The starting design is a nanobody modelled against a helical face of an Hpt domain-containing protein from Granulicella.

Target sequence: MAGGVTSPNEKTKALLASLWERNKPILLERLAVLNQAATADPLPPELKAEAASVAHKLAGTLGMFGHMAATRLAQELEATLEAETPDRTRLSKLATELRRNLPQL

Starting nanobody: QLQLVESGGGLVQAGGSLRLSCTASGSTFLMGWFRQGPGKEREFVAVILVVSGSTYYVDSVKGRFTISRDNAKNTLYLQMNSLKSEDTAVYYCAALSAENEADAYWGKGTRVTVSS

Predicted structure:
């Protein structure tokens, strides 16, 4: 197949894919912070605050790249981490589900 | 850190036009419009690369919507013509910061309702 005409949608997809690849190292670092918060016992206040901030940033970026299930999980993680006393079981479950929804990382 | 404020949403009849605006508080690398219709996932509408001025659109709006930017006002626009009921959505401004290009920032959204 001679590749046909590249539609505007295909050019847009290529741009977003390129930006996604550029962002992978930062996304991996953020997932690691969330995993650290999900497994810490006790959860130090400094790590809790950092993880909440990281979840917020991750939700924004995942949303831009169309990873909507992962975006919702990151938003739920943020909300859970912002609670006065985070539900540790829920935190662990959400972090696991987020990683499952981003297997290529 | 980067703040985005949308305006210009409202109620409009099918076939009508509306212009959305989004003012950014800092330097941007890429700006765009996304939308979320009732019961739907958020979807890409249009983006503009700030330096080159290159524009990209979802196929369903091409020829009807025009994204543009006023560099002096640091303001993004979306001119929406020939509106259809399927364009009903909350429209979000989004950007990648020039200072921290890995982070995406979002506005709170502006509602557009297209009546038949």
């Amino acid at each position: 197949m001679a590749g046909g005409v590249t539609s505007p949608n295909e050019k847009t997809k290529a741009l977003l894919a390129s930006l996604w690849e550029r962002n992978k190292p930062i996304l991996l670092e953020r997932l690691a912070v969330l995993n650290q918060a999900a497994t810490a016992d006790p959860l130090p206040p400094e790590l809790k605050a950092e993880a909440a901030s990281v979840a917020h940033k991750l939700a924004g970026t995942l949303g831009m790249f169309g990873h909507m299930a992962a975006t919702r999980l990151a938003q739920e993680l943020e909300a859970t981490l912002e609670a006065e006393t985070p539900d540790r079981t829920r935190l662990s479950k959400l972090a696991t589900e987020l990683r499952r929804n981003l297997p290529q990382l | 850190q980067l703040q985005l404020v949308e305006s210009g949403g409202g109620l409009v009849q099918a076939g009508g036009s509306l212009r959305l605006s989004c003012t950014a508080s800092g330097s941007t690398f890429l700006m765009g419009w996304f939308r979320q219709g009732p019961g739907k996932e958020r979807e890409f509408v249009a983006v503009i690369l700030v330096v080159s001025g290159s524009t990209y659109y979802v196929d369903s709006v091409k020829g009807r919507f025009t994204i543009s930017r006023d560099n002096a006002k640091n303001t993004l626009y979306l001119q929406m013509n020939s509106l259809k009921s399927e364009d009903t959505a909350v429209y979000y401004c989004a950007a990648l910061s020039a200072e921290n290009e890995a982070d995406a920032y979002w506005g709170k959204g502006t509602r557009v309702t297209v009546s038949s």

Numbering runs sequentially along each chain, without an antibody scheme, and residues belong to the binder unless marked as the target's. F34, L96, A104 and W106 gather around target M64, while F29 rests on target L19 and Y56 lies along target K11, T12 and L15. Salt bridges join E41 to target R72 and D103 to target R30.

All structures and binding changes here are computed predictions, unconfirmed by measurement. Each step mutates the baseline, the best design so far.

## Step 1

Does F to L at position 29, with E to W at position 101, compromise recognition of the target?

Result: Yes, predicted recognition is severely compromised, and the baseline stays. F29 meets target L19 and E101 grazes target R22 and N23, but the variant cannot be placed reliably, so its contacts are unknown.

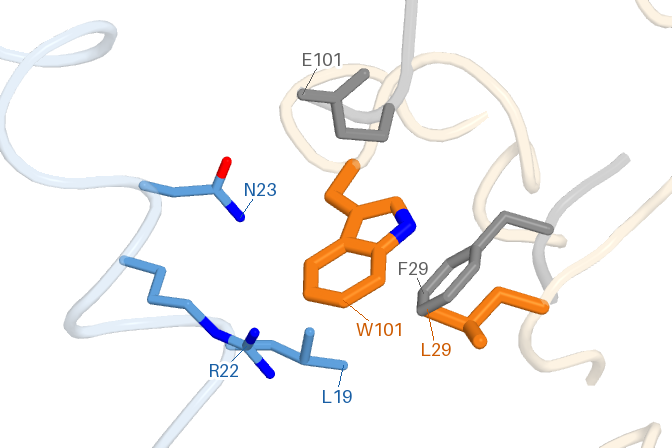
F to L at 29 and E to W at 101 near target L19, R22 and N23, with old side chains gray, new ones orange and target residues blue. Each close-up shows one of several predicted models, with close polar atoms joined by dashes; the text follows the consensus of the predictions, so the two can differ.

## Step 2

Would Y to R at position 56, with L to D at position 96, make binding weaker or stronger?

Result: Much weaker, most likely, so both are dropped. No dependable binding arrangement emerges. Charges replace side chains that cover target L15 and M64, which plausibly spoils these nonpolar contacts.

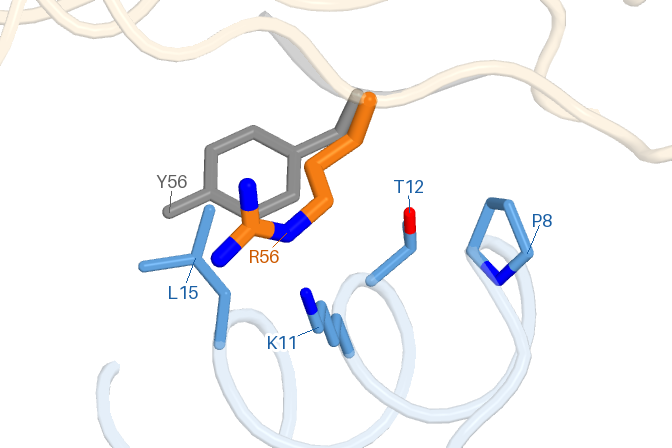
Y to R at 56, laid onto the earlier pose, near target P8, K11, T12 and L15.

## Step 3

How is the thermodynamic favourability of binding affected by A to H at position 102?

Result: It is predicted to go up, and H102 joins the baseline. Histidine keeps alanine's contact with target I26 and its backbone hydrogen bond to target T61, but the pose shifts. L30 reaches target L16 and M64, and T55 gains a backbone hydrogen bond to target T12, while F44 and Y56 give up some contacts. The benefit may come from this reseating.

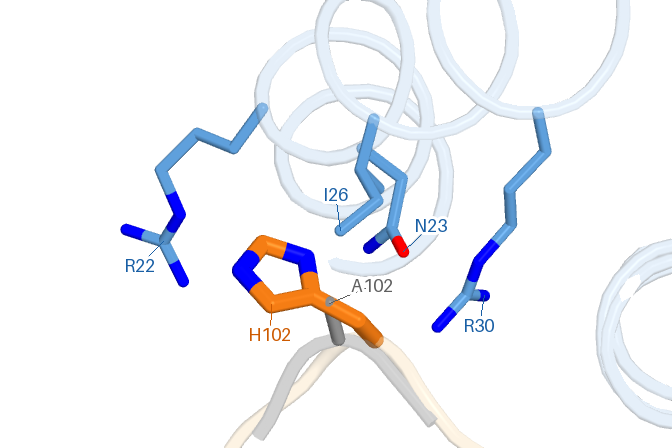
A to H at 102, near target R22, N23, I26 and R30.

## Step 4

Does L to V at position 30, with H to S at position 102, compromise recognition?

Result: Yes, severely in the model, so neither is kept. Serine retains histidine's contacts, but the shorter valine loses target L16 and only brushes target M64. The T55 hydrogen bond also goes. Lost reach is a plausible cause, though neither mutation is tested alone.

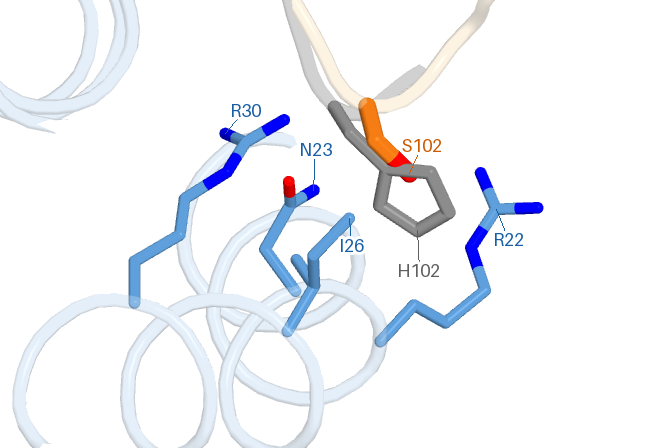
H to S at 102, near target R22, N23, I26 and R30.

## Step 5

Would M to L at position 31 make binding weaker or stronger?

Result: Probably neither; the predictions are roughly equal, and M31 stays. Methionine has no lasting target contact and leucine only skims target M64, suggesting a peripheral position.

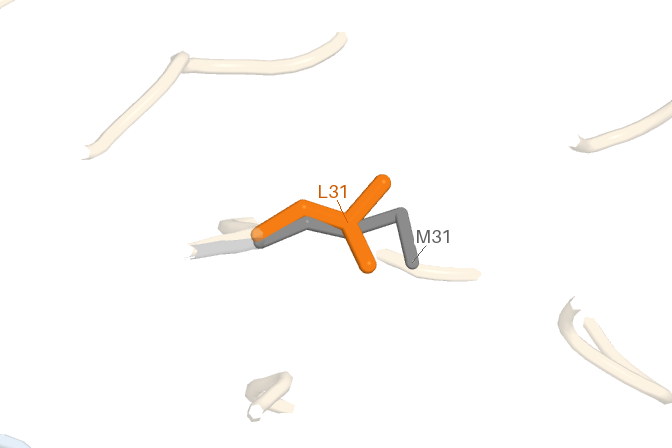
M to L at 31, with no target residue close enough to draw.

## Step 6

How does the favourability of binding respond to F to Y at position 29 with Y to F at position 56?

Result: It goes down in the prediction, and the baseline stands. Either ring at 29 meets target L19. F56 keeps target T12 but loses target N9 and K13, and the T55 hydrogen bond disappears, so a looser hold on this helix may be responsible.

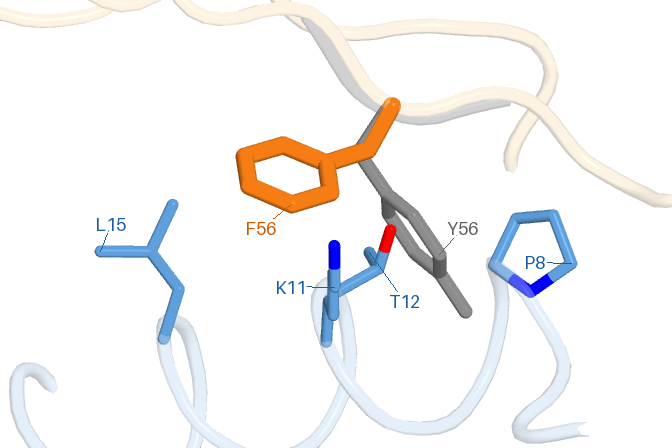
Y to F at 56, with the old binder laid onto the new pose, near target P8, K11, T12 and L15.

## Step 7

Does V to I at position 47, with Y to L at position 56, compromise recognition?

Result: No, predicted recognition improves, and both are kept. Isoleucine, one carbon larger, settles against target L16, which valine only grazes. Leucine preserves tyrosine's contacts with target N9, T12 and K13, and F34 gains target M68. The pair appears to give a closer nonpolar fit.

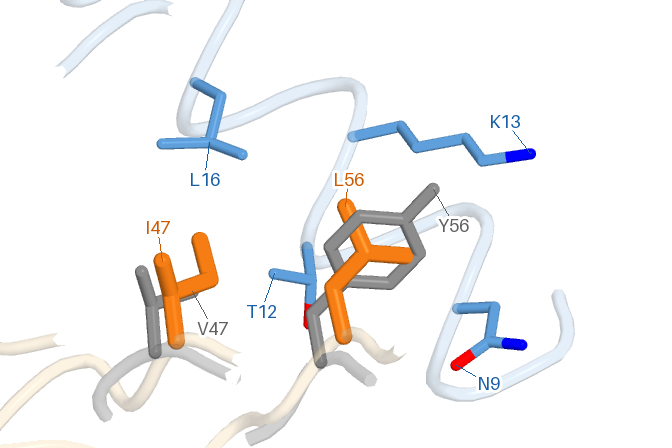
V to I at 47 and Y to L at 56, near target N9, T12, K13 and L16.

## Step 8

Would L to Y at position 30, with D to H at position 103, make binding weaker or stronger?

Result: Much weaker, by prediction, and both are discarded. The variant has no trustworthy placement. A larger ring may crowd target L16 and M64, while histidine lacks the negative charge that pairs with target R30.

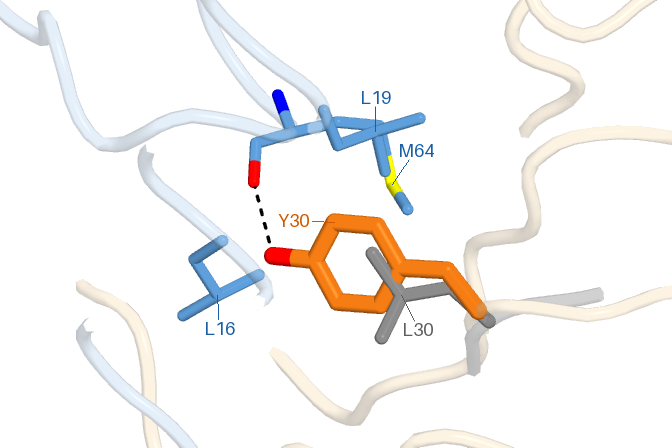
L to Y at 30, near target L16, L19 and M64.

## Step 9

How is the favourability of binding affected by T to H at position 55 with H to L at position 102?

Result: It is expected to fall, so the baseline holds. H55 lacks threonine's backbone hydrogen bond to target T12. L102 still meets target I26 but cannot make the hydrogen bond that H102 now offers target N23. Either polar loss could matter.

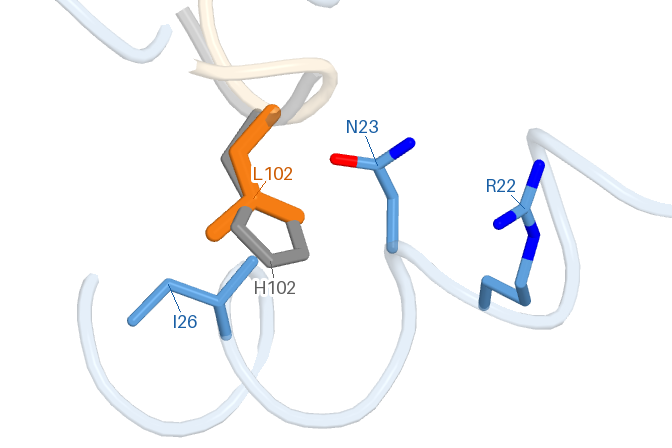
H to L at 102, near target R22, N23 and I26.

## Step 10

Does F to Y at position 29, with E to T at position 101, compromise recognition?

Result: No, modelled recognition improves, and both enter the baseline. Y29 stays on target L19. T101 keeps a backbone hydrogen bond to target N23 but gives up glutamate's contact with target L19 and salt bridge to target R22. H102 gains a backbone hydrogen bond to target R30, which may help offset those losses.

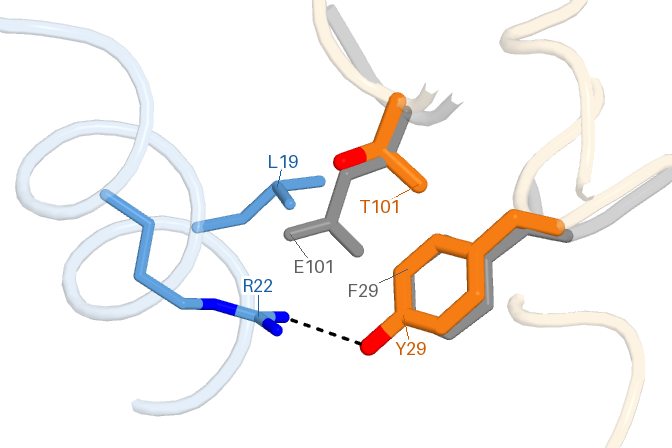
F to Y at 29 and E to T at 101, near target L19 and R22.

## Step 11

Would L to Y at position 56 make binding weaker or stronger?

Result: Much weaker, the model predicts, so L56 stays. Both side chains touch target N9, T12 and K13, but with tyrosine, L30, F34 and L96 lose target L16, M68 and L19 respectively. The bulkier ring may disturb how the whole binder sits.

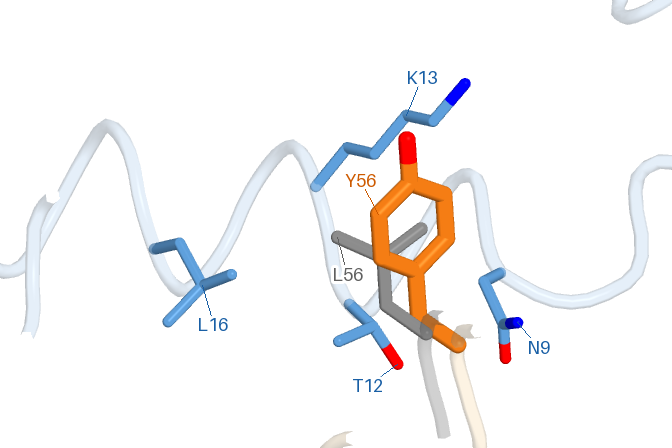
L to Y at 56, near target N9, T12, K13 and L16.

## Step 12

How is the favourability of binding affected by Y to V at position 29?

Result: It is essentially unaffected in the prediction, and Y29 remains. Valine lets go of target L19, but L30 takes up that contact, perhaps compensating.

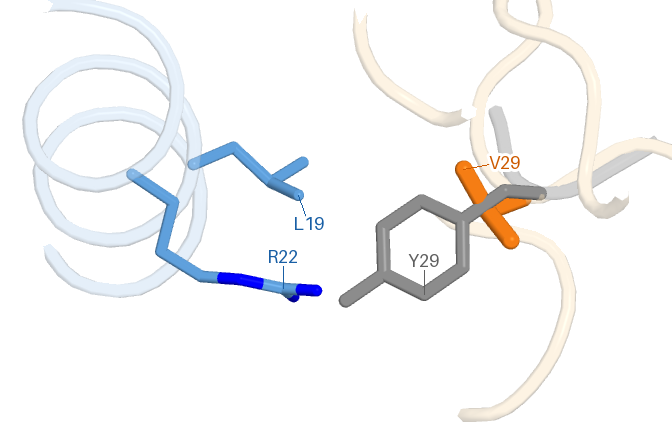
Y to V at 29, near target L19 and R22.

## Step 13

Does L to F at position 49 compromise recognition?

Result: No, predicted recognition improves, and F49 is carried forward. Leucine reaches only target L15, whereas phenylalanine spans target T12, L15 and L16. This broader nonpolar cover seems to outweigh contacts lost by L30 and A94.

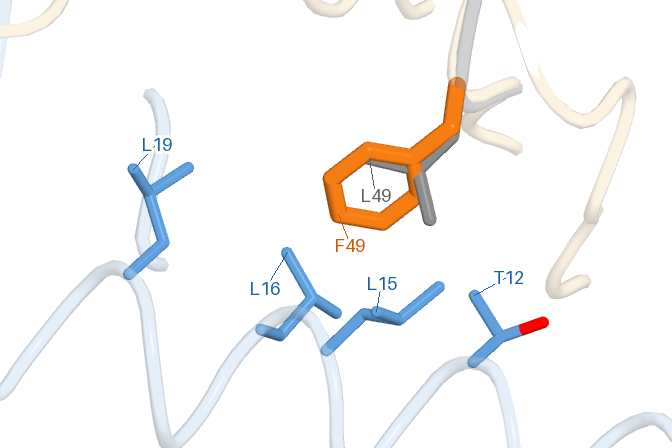
L to F at 49, near target T12, L15, L16 and L19.

## Step 14

Would L to W at position 96 make binding weaker or stronger?

Result: Much weaker binding is expected, and L96 stays. Leucine fits against target L19 and M64, whereas the variant finds no convincing pose. Tryptophan is probably too large for that space.

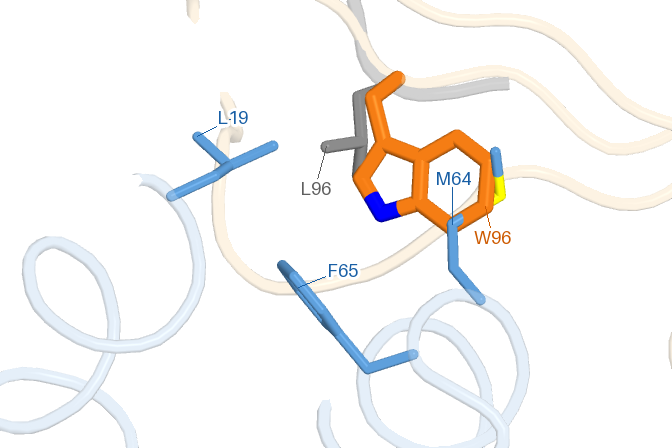
L to W at 96, laid onto the earlier pose, near target L19, M64 and F65.

## Step 15

How is the favourability of binding affected by A to D at position 104?

Result: It drops sharply in the model, so A104 stays. Alanine sits against target G60 and M64, where a larger, charged group would probably be hard to bury. The variant's placement is too uncertain to confirm this.

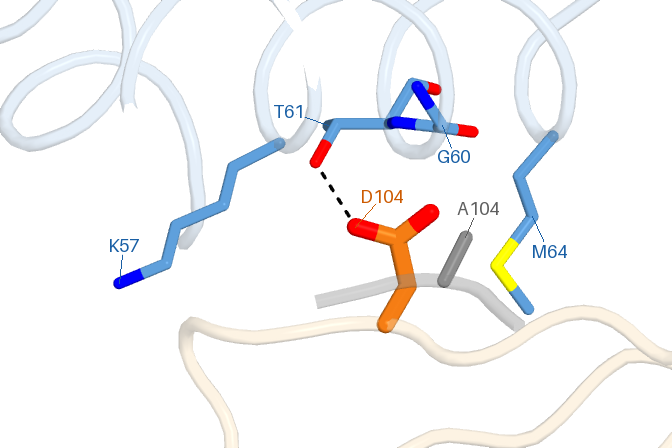
A to D at 104, near target K57, G60, T61 and M64.

## Step 16

Does F to Y at position 49 compromise recognition?

Result: Yes, predicted recognition is compromised, and F49 stays. Tyrosine keeps the ring's contacts and adds hydrogen bonds to the backbone of target L15 and L16. However, S54 leaves target T12, and H102 loses its bond to target R30. The new bonds may not repay the cost of burying a hydroxyl.

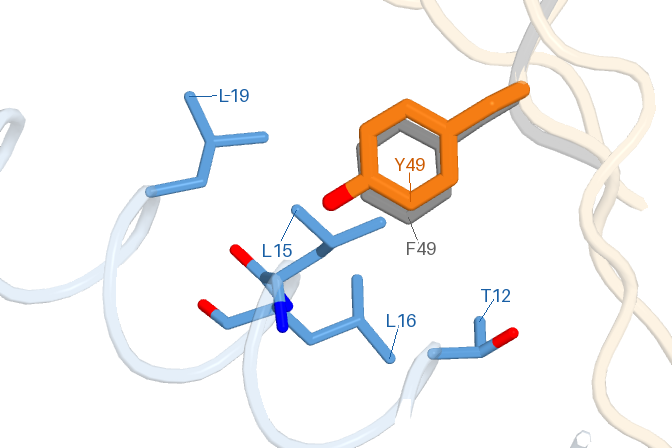
F to Y at 49, near target T12, L15, L16 and L19.

## Step 17

Would D to R at position 103 make binding weaker or stronger?

Result: Much weaker, by prediction, so D103 is retained. The salt bridge to target R30 vanishes, and arginine merely brushes target K57. Both target residues are positive, so repulsion is likely.

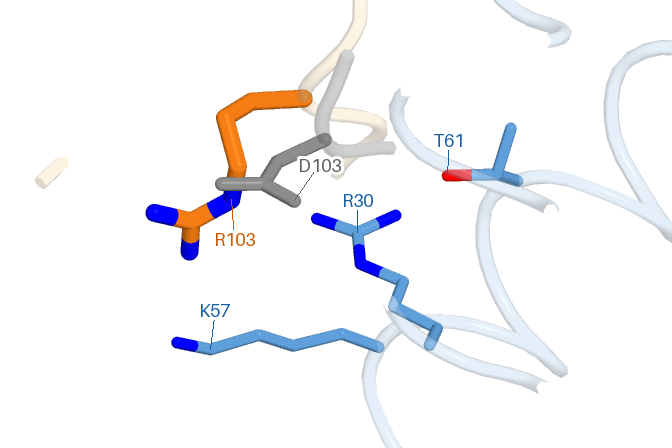
D to R at 103, near target R30, K57 and T61.

## Step 18

How is the favourability of binding affected by F to Q at position 49 with T to S at position 101?

Result: It is computed to fall steeply, and neither is kept. Glutamine holds only target L15, while serine trades the backbone hydrogen bond to target N23 for a bond to target R22. S54, L96 and H102 also lose contacts. Reduced nonpolar cover fits the other results at 49, but the two effects cannot be separated.

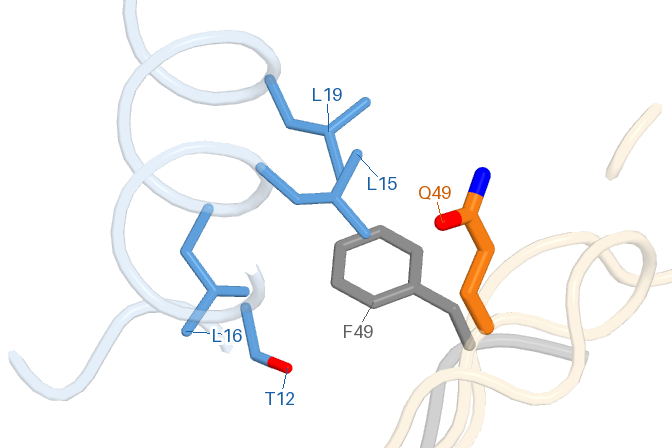
F to Q at 49, near target T12, L15, L16 and L19.

## What the target wants

The best design comes from step 13 and is predicted to bind far better than the start, with a confidently modelled interface. It carries Y29, I47, F49, L56, T101 and H102.

Final sequence: QLQLVESGGGLVQAGGSLRLSCTASGSTYLMGWFRQGPGKEREFVAIIFVVSGSTLYVDSVKGRFTISRDNAKNTLYLQMNSLKSEDTAVYYCAALSAENTHDAYWGKGTRVTVSS

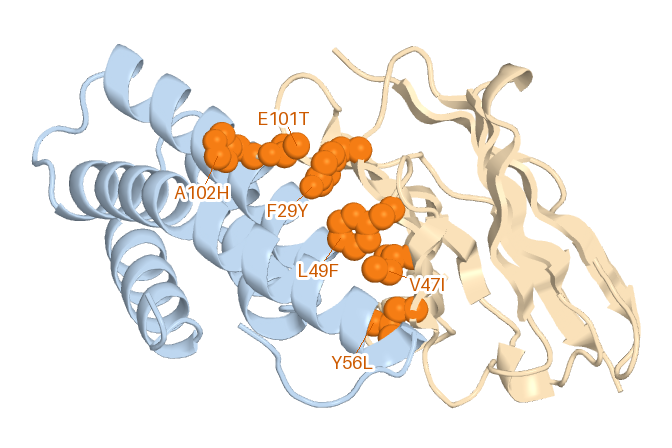
The final complex, with the target pale blue, the binder pale orange and side chains that differ from the start as orange spheres.

The predictions favor nonpolar side chains of well-matched size. L30, F34, L96 and a small A104 surround target M64, with W106 alongside at target G60 and G63. Along the target helix from N9 to L19, they favor phenylalanine at 49 and leucine at 56, accompanied by isoleucine at 47. The preferred polar anchors are an acid at 103 facing target R30, histidine at 102, and backbone hydrogen bonds from 55, 101 and 102. Positions 29 and 31 tolerate the single mutations tried.

The predictions argue against great bulk at 96, tyrosine at 49 or 56, a positive charge at 103, and acidic side chains beside target M64. They also favor judging each mutation across the whole interface, since keeping or adding a local contact can cost others farther away.